# Minibinder substitutions against a MaoC-like protein

The target was a MaoC-like domain-containing protein from Pseudomonadota, and the sequence used may cover just one domain. Its binding site consisted mostly of loops, with a nonpolar patch next to a more polar edge.

Target sequence: MSAIEMAFAESQKAIGREIGLSDWVLLNQARIDAFAAATLDRQWIHTAPEKAANTAFGGTIAHGFLTLSLAAHFAQTALPPSKGAVMSVNYGFDRIRFLAPVRSGARIRGRFILEQAVKRKPLELLRTYALSIEIEGMQTPAVKATWLGLTIFDD

Starting minibinder, 90 residues: GDEEFMKRLEALYELLEKIIEGYEAELEEAKKDMENPDNKKRAKELEEKLDDLYPLLMQTVDLIAKGKSTPETEKAAEKVVKEKKEVLAN

Here is the predicted structure of the unmutated complex.
Amino acid sequence: MSAIEMAFAESQKAIGREIGLSDWVLLNQARIDAFAAATLDRQWIHTAPEKAANTAFGGTIAHGFLTLSLAAHFAQTALPPSKGAVMSVNYGFDRIRFLAPVRSGARIRGRFILEQAVKRKPLELLRTYALSIEIEGMQTPAVKATWLGLTIFDD
Amino acid sequence: GDEEFMKRLEALYELLEKIIEGYEAELEEAKKDMENPDNKKRAKELEEKLDDLYPLLMQTVDLIAKGKSTPETEKAAEKVVKEKKEVLAN
Repeated sequence: MSAIEMAFAESQKAIGREIGLSDWVLLNQARIDAFAAATLDRQWIHTAPEKAANTAFGGTIAHGFLTLSLAAHFAQTALPPSKGAVMSVNYGFDRIRFLAPVRSGARIRGRFILEQAVKRKPLELLRTYALSIEIEGMQTPAVKATWLGLTIFDD
Repeated sequence: GDEEFMKRLEALYELLEKIIEGYEAELEEAKKDMENPDNKKRAKELEEKLDDLYPLLMQTVDLIAKGKSTPETEKAAEKVVKEKKEVLAN
């Protein structure tokens, strides 16, 4: 059985199941400030802790895109690579929803449920993940997304 | 003024947060036995309600971040309140 056939068979058995859960990552003010600088999104609700302390949030909140951007780290640490793969490609997202703000100092993690796996070409396995970016201590996730990963195999 | 508008938005945010938490808890209870058709029907209803409420929460966050009472932000806030009531009425 080829590496792609083994990966495909394993994926088919896991459809609908949780296949990964990352460790918690701290989203502190230093990380938020670095992202603000990198993206030029310096809105006060992200970058001005004293002003933001007077809001219902009690402090600054992370950019939604910063929270989403950690998806790659969550996948790398929660989803081991497919045996025999030569390349993994971030193919894109079908849907992204931002559901709750993430306060500075919160911890977040990625939870992955496998929704679909197809051999779209003889050496290409396309997987669809339901990604939930959870906030420690909260039931509402920060992000829900449908994420597509493309794995390329050698014959 | 701006201060009074912000107090109304923060109250709205806290209210939406509590409503969402309540529906999420009920959804988790229904999911414990999805073979039961009543639970399956209720879970679908709750998911639809939550799909309508999450954007309202985040619109309220955006309005708080703008921090100004203008005709535009007042109208946007009124729309959030109206849509929340419609979700709750179903």

Target residues A56, F57 and L99 to P101 formed the patch, flanked by W44 and I45, while R103 and the loop from G137 to P141 formed the edge. The binder faced them with helices 1 and 2. All structures and effects were computed rather than measured, with each outcome resting on the rating of a predicted interface. Each round started from, and was compared with, the best variant so far, called the working design.

## Round 1: E14L and E24A

On binder helix 1, E14 only grazed target A56, while E24 lay against target Q139 and T140 and hydrogen bonded to both. With E14L and E24A, predicted binding was greatly improved, and the variant became the working design.

L14 settled against A56, and A24 still touched Q139. Elsewhere, binder E17 gained a salt bridge to target R103, binder I20 reached T140, and binder E21 hydrogen bonded to the Q139 backbone. Helix 1 may have seated better overall, though neither substitution was tested alone.

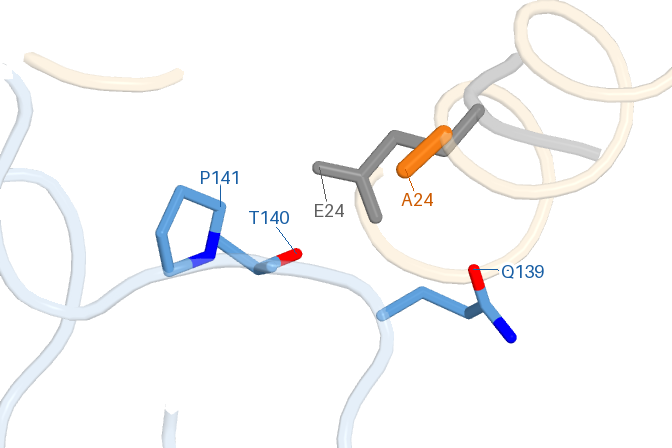
E24A beside target Q139, T140 and P141, with the old side chain in gray, the new one in orange and target residues in blue. Dashes in these pictures mark polar contacts in a single prediction; the text goes by what most predictions agree on, which may be fewer bonds.

## Round 2: E21T

Binder E21 contacted target M138 and Q139, and hydrogen bonded to the backbone of Q139 and T140 and to the T140 side chain. E21T scored below the working design and was dropped. Threonine hardly reached Q139, so it was probably too short to bond with this loop.

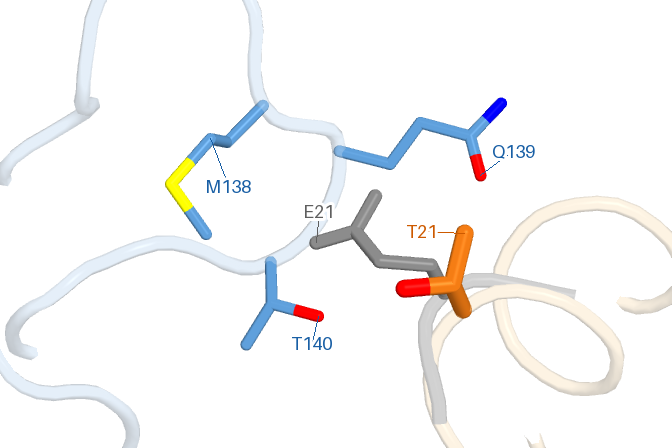
E21T with target M138, Q139 and T140.

## Round 3: E17D and V61D

Aspartate replaced binder E17, the salt bridge partner of target R103, and V61, which rested on target F57 and P101 from helix 2. The pair was predicted to be severely damaging and was discarded.

The variant could not be placed reliably on the target, leaving its contacts unknown. Burying a charge against nonpolar rings is usually costly, and the shorter acid at position 17 may have added to the harm.

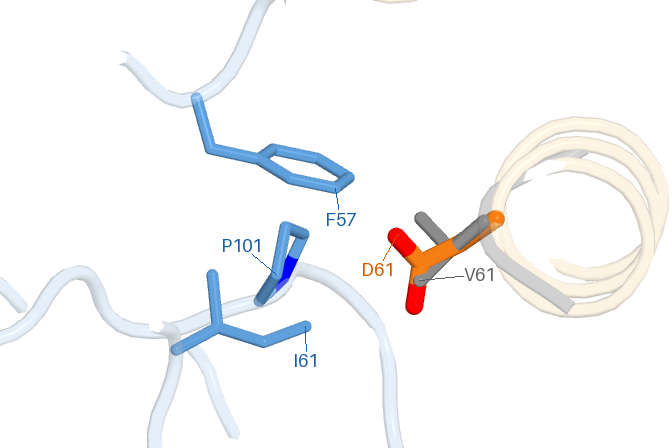
V61D, with the variant laid onto the earlier design's pose, near target F57, I61 and P101.

## Round 4: E10N

E10, early in binder helix 1, touched target T55 and A56. E10N was strongly favored by the calculation and entered the working design.

N10 kept both contacts and hydrogen bonded to the A56 backbone, as E10 had in the starting design but no longer did after round 1. Binder Y13 also gained contact with A56, and binder I64 with T55. A short, neutral amide, able to donate as well as accept hydrogen bonds, probably suited this backbone better.

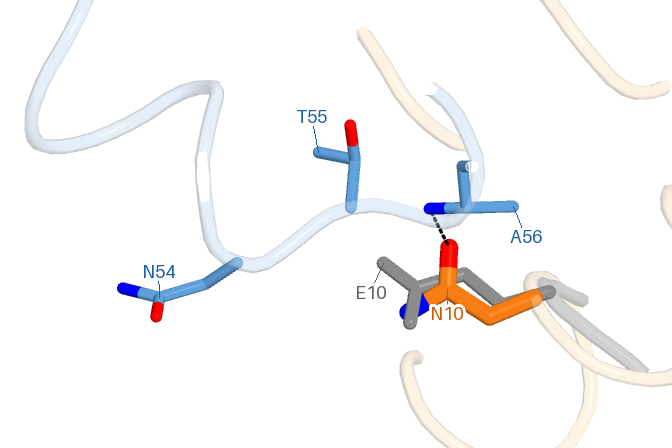
E10N with target N54, T55 and A56.

## Round 5: N10M and Y13I

Binder N10 bonded to the target A56 backbone, and Y13, one turn along, covered target A56, F57 and P101. The variant carrying N10M and Y13I was expected to be a much weaker binder and was set aside.

No dependable binding arrangement emerged. Removing both a hydrogen-bonding amide and a broad ring may have unseated this end of helix 1.

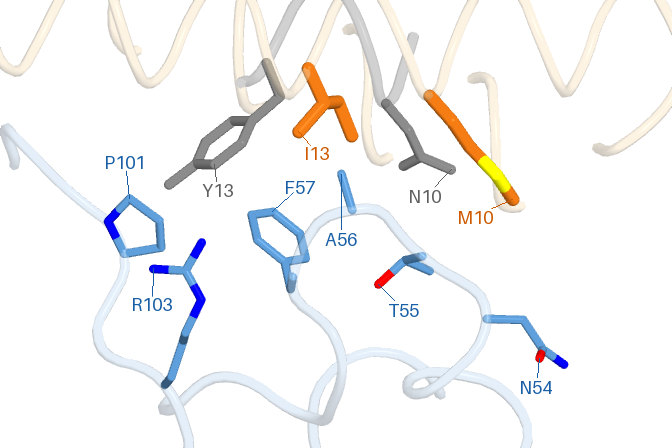
N10M and Y13I among target N54, T55, A56, F57, P101 and R103.

## Round 6: E21L and M58I

Binder E21 hydrogen bonded to target Q139 and T140, while M58 on helix 2 lay over target L99 and A100. E21L with M58I sharply reduced predicted binding, so neither was kept.

L21 only brushed the loop, and binder I20 and A24 lost their contacts there. I58 retained its partners and added target F98. This pointed to the missing glutamate hydrogen bonds as the likelier cause, without clearing M58I.

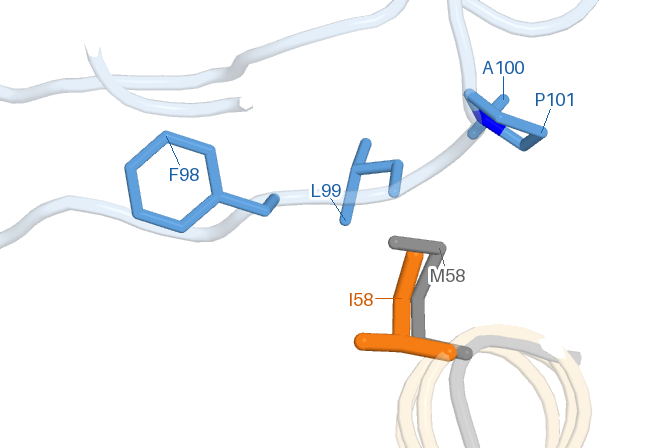
M58I against target F98, L99, A100 and P101.

## Round 7: Y13F and E28K

Binder Y13 sat on target A56, F57 and P101, and E28, farther along helix 1, had marginal contact with target Q139. Together, Y13F and E28K scored above the working design and were carried forward.

F13 met the same residues, and K28 remained peripheral, so the contacts did not explain the gain. Either removing a hydroxyl near nonpolar groups or reversing the charge could have helped.

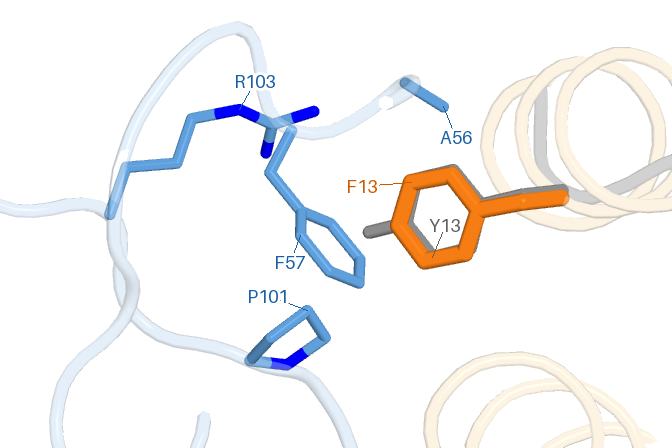
Y13F with target A56, F57, P101 and R103.

## Round 8: N10L and A25Q

Binder N10 touched target T55 and A56 and bonded to the latter's backbone, while A25 on the same helix met target Q139. The calculation strongly disfavored N10L with A25Q, and the working design stood.

L10 kept only the A56 contact, without the hydrogen bond, and binder L14 lost touch with A56. Q25 still met Q139. As in round 5, loss of the amide was a plausible cause but was not isolated.

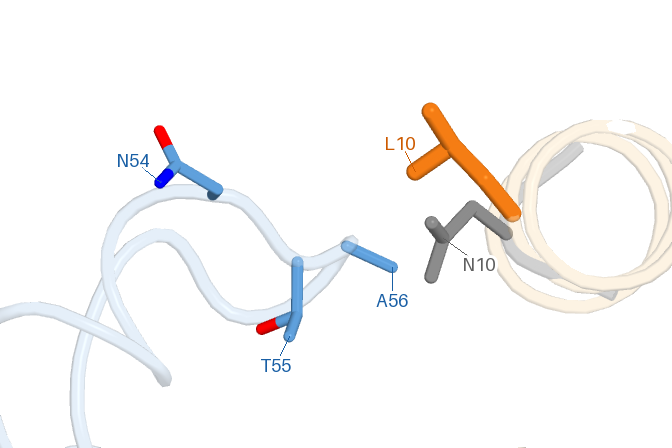
N10L beside target N54, T55 and A56.

## Round 9: A24K

The methyl group of binder A24 rested against target Q139. Predicted binding was reduced by A24K, and alanine stayed.

Lysine reached both Q139 and T140, but it came close to target K144, and binder A25 lost its Q139 contact. Repulsion between the positive charges, perhaps with some crowding, likely outweighed the added contact.

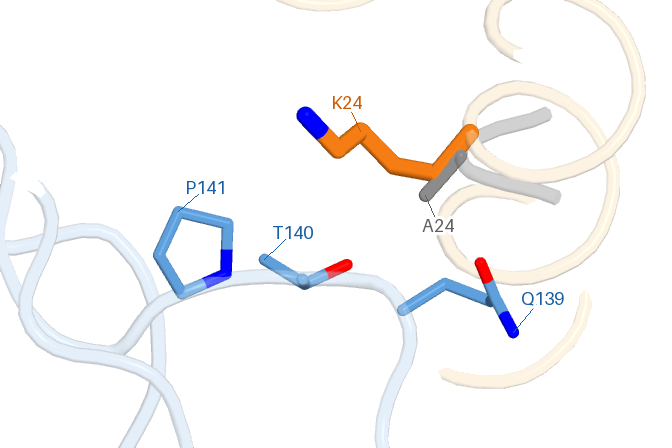
A24K near target Q139, T140 and P141.

## Round 10: E17V

Binder E17 paired with target R103 and also leaned on target M138. E17V was predicted to be damaging and was not adopted. Valine made no lasting contact with the target, suggesting that this position needed the charge and reach of glutamate.

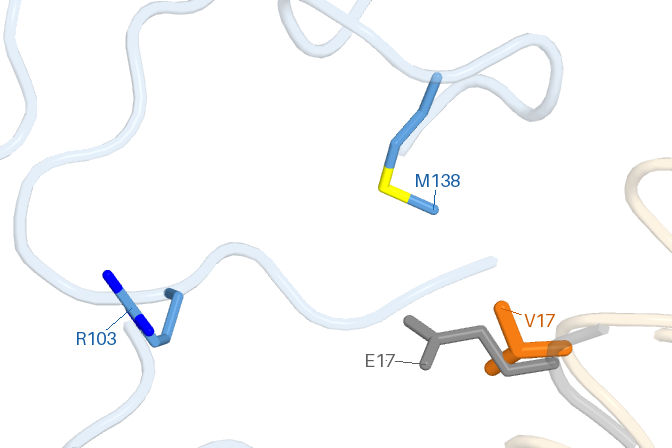
E17V with target R103 and M138.

## Round 11: G1S and T60A

Neither G1 at the binder's N terminus nor T60 in helix 2 had a consistent target contact. G1S and T60A left predicted binding essentially unchanged and were not retained. The new residues also stayed clear of the target, which probably explained the indifference.

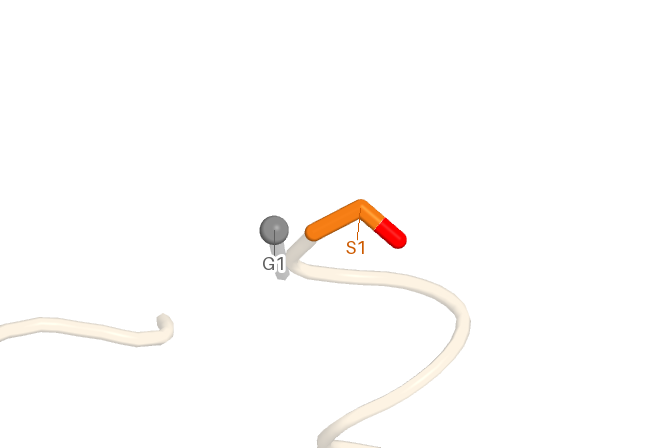
G1S, with no target residue close enough to be drawn.

## Round 12: A65T

A65 on binder helix 2 touched target I45 and hydrogen bonded through its own backbone to target W44. A65T was predicted to be tolerated, with no clear gain, so the working design kept alanine. Threonine preserved both interactions, as seemed reasonable for a bond that required no particular side chain.

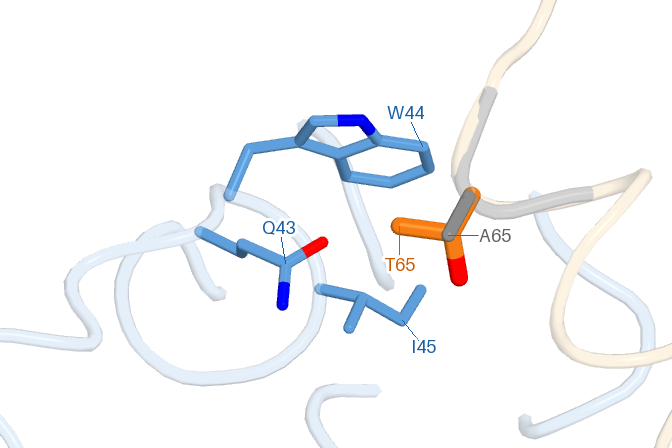
A65T beside target Q43, W44 and I45.

## Round 13: E17P and E21Q

Binder E17 engaged target R103 and M138, and E21 bonded to target Q139 and T140. The variant with E17P and E21Q scored far below the working design and was rejected.

P17 had no stable partner, and Q21 touched Q139 without hydrogen bonding. Binder I20, A24 and A25 all lost their contacts with the loop. Besides removing the salt bridge, proline may have distorted helix 1, so the cost of glutamine itself remained unclear.

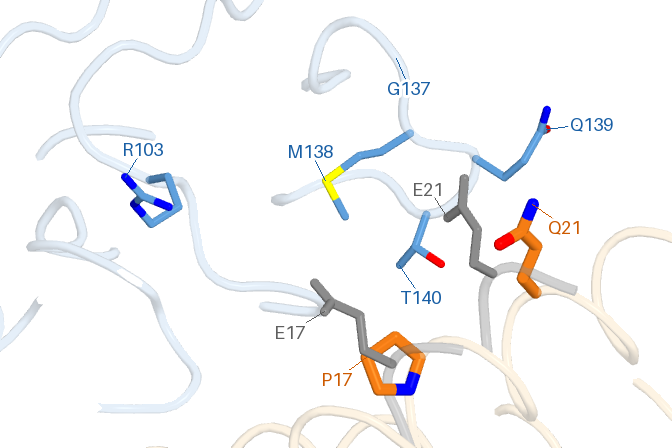
E21Q and E17P with target R103 and G137 to T140.

## Round 14: F13W and E17Q

Binder F13 covered target A56, F57 and P101, a turn away from the salt bridge between binder E17 and target R103. F13W with E17Q was disfavored by the calculation and went no further.

Tryptophan kept the same partners, whereas glutamine lost the bridge and only skimmed target M138. Since glutamine is about as long as glutamate, the missing charge was a likely cause, although the bulkier ring could have contributed.

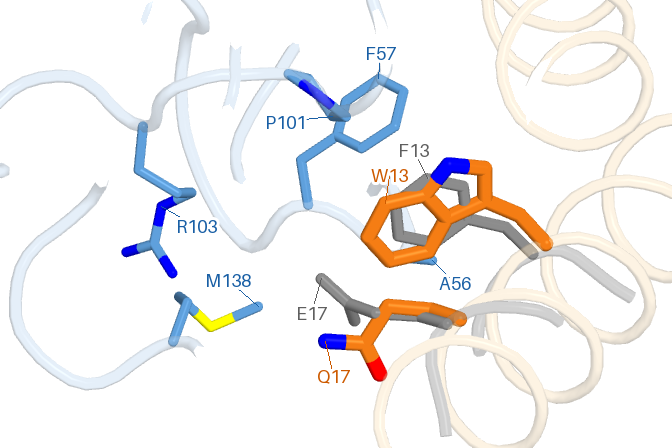
F13W and E17Q among target A56, F57, P101, R103 and M138.

## Round 15: E17I and M58V

Binder E17 contacted target R103 and M138, and M58 spanned target L99 and A100. Predicted binding fell steeply with E17I and M58V, and both were dropped.

I17 made only faint contact with M138, as did V58 with target F98 and L99. These branched side chains probably loosened the hold of both helices at once.

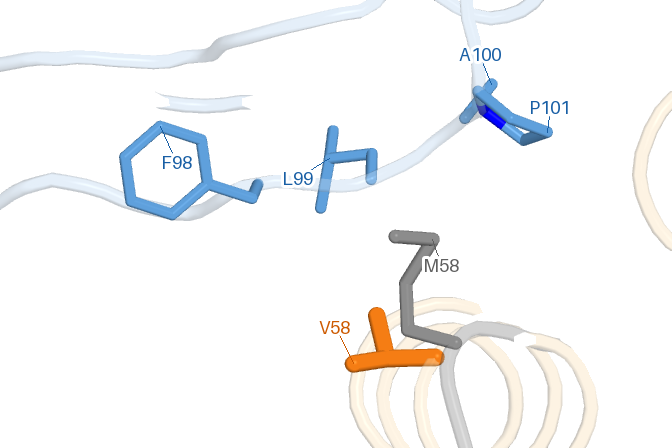
M58V near target F98, L99, A100 and P101.

## Round 16: M58V and A65K

On binder helix 2, M58 lay on target L99 and A100, while A65 met target W44 and I45. Combining M58V with A65K gave what was expected to be a weaker binder, and the working design was retained.

K65 preserved the backbone hydrogen bond and the I45 contact, but V58 again scarcely reached target F98 and L99. Shortening position 58 therefore seemed the likelier source of the loss.

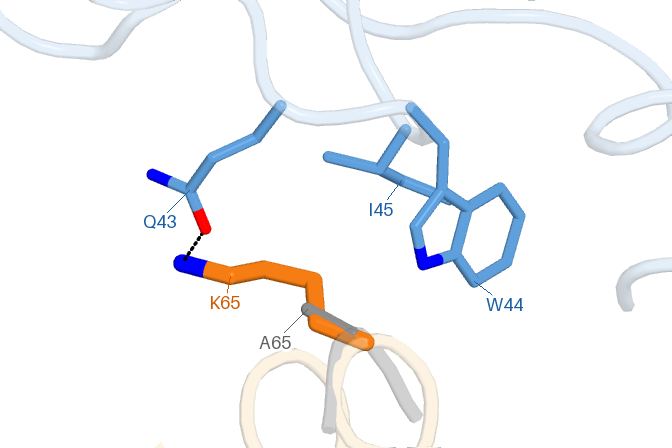
A65K beside target Q43, W44 and I45.

## Round 17: E17A and I64V

Binder E17 bridged to target R103 and touched M138, and I64 on helix 2 rested against target T55 and F57. E17A with I64V scored below the working design and was not kept.

V64 held both of its contacts, while A17 made no persistent one. The result was consistent with loss of the salt bridge, though a cost from the smaller valine could not be excluded.

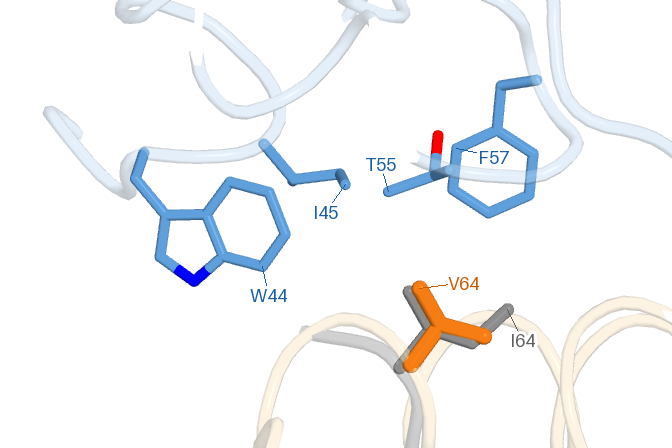
I64V with target W44, I45, T55 and F57.

## The design with E10N, Y13F, E14L, E24A and E28K

The best design overall combined the substitutions of rounds 1, 4 and 7. It was expected to be a much stronger binder than the start, and its interface was predicted with confidence.

Final sequence: GDEEFMKRLNALFLLLEKIIEGYAAELKEAKKDMENPDNKKRAKELEEKLDDLYPLLMQTVDLIAKGKSTPETEKAAEKVVKEKKEVLAN

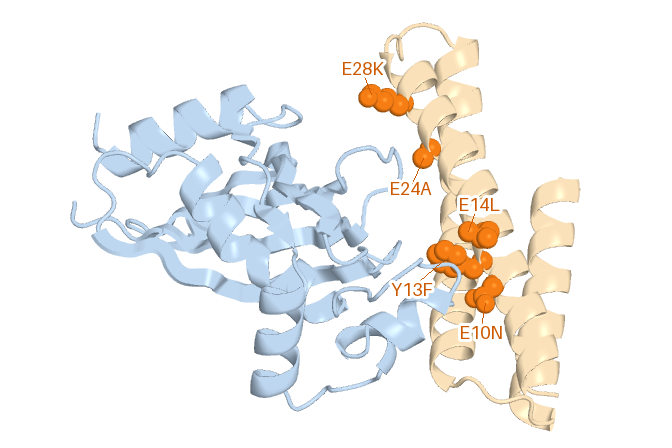
The whole final complex, with the target in pale blue, the binder in pale orange and side chains that differ from the start as orange spheres.

## What the predictions favored

Along binder helix 1, the predictions favored polar side chains matched to specific partners: asparagine at position 10 for the target A56 backbone, glutamate at 17 for target R103, and glutamate at 21 for target Q139 and T140. Every variant that replaced one of these lost ground, although only E17V and E21T did so as single substitutions.

Nonpolar side chains covered the target's patch. Binder F13 and V61 shared target F57 and P101, binder L14 met target A56, and binder I64 lay on target T55 and F57. Binder Y54, L57 and the long, flexible M58 covered target L99 and A100. Beside target Q139, alanine suited binder position 24 better than lysine. Binder position 65 bonded through its backbone and accepted threonine as readily as alanine.

The predictions argued against short or uncharged replacements at binder positions 17 and 21, and against a positive charge near target K144. With less certainty, because the evidence came from paired substitutions, they also disfavored a nonpolar residue at binder position 10, loss of the ring at 13, proline within helix 1, valine at 58 and a charge at 61.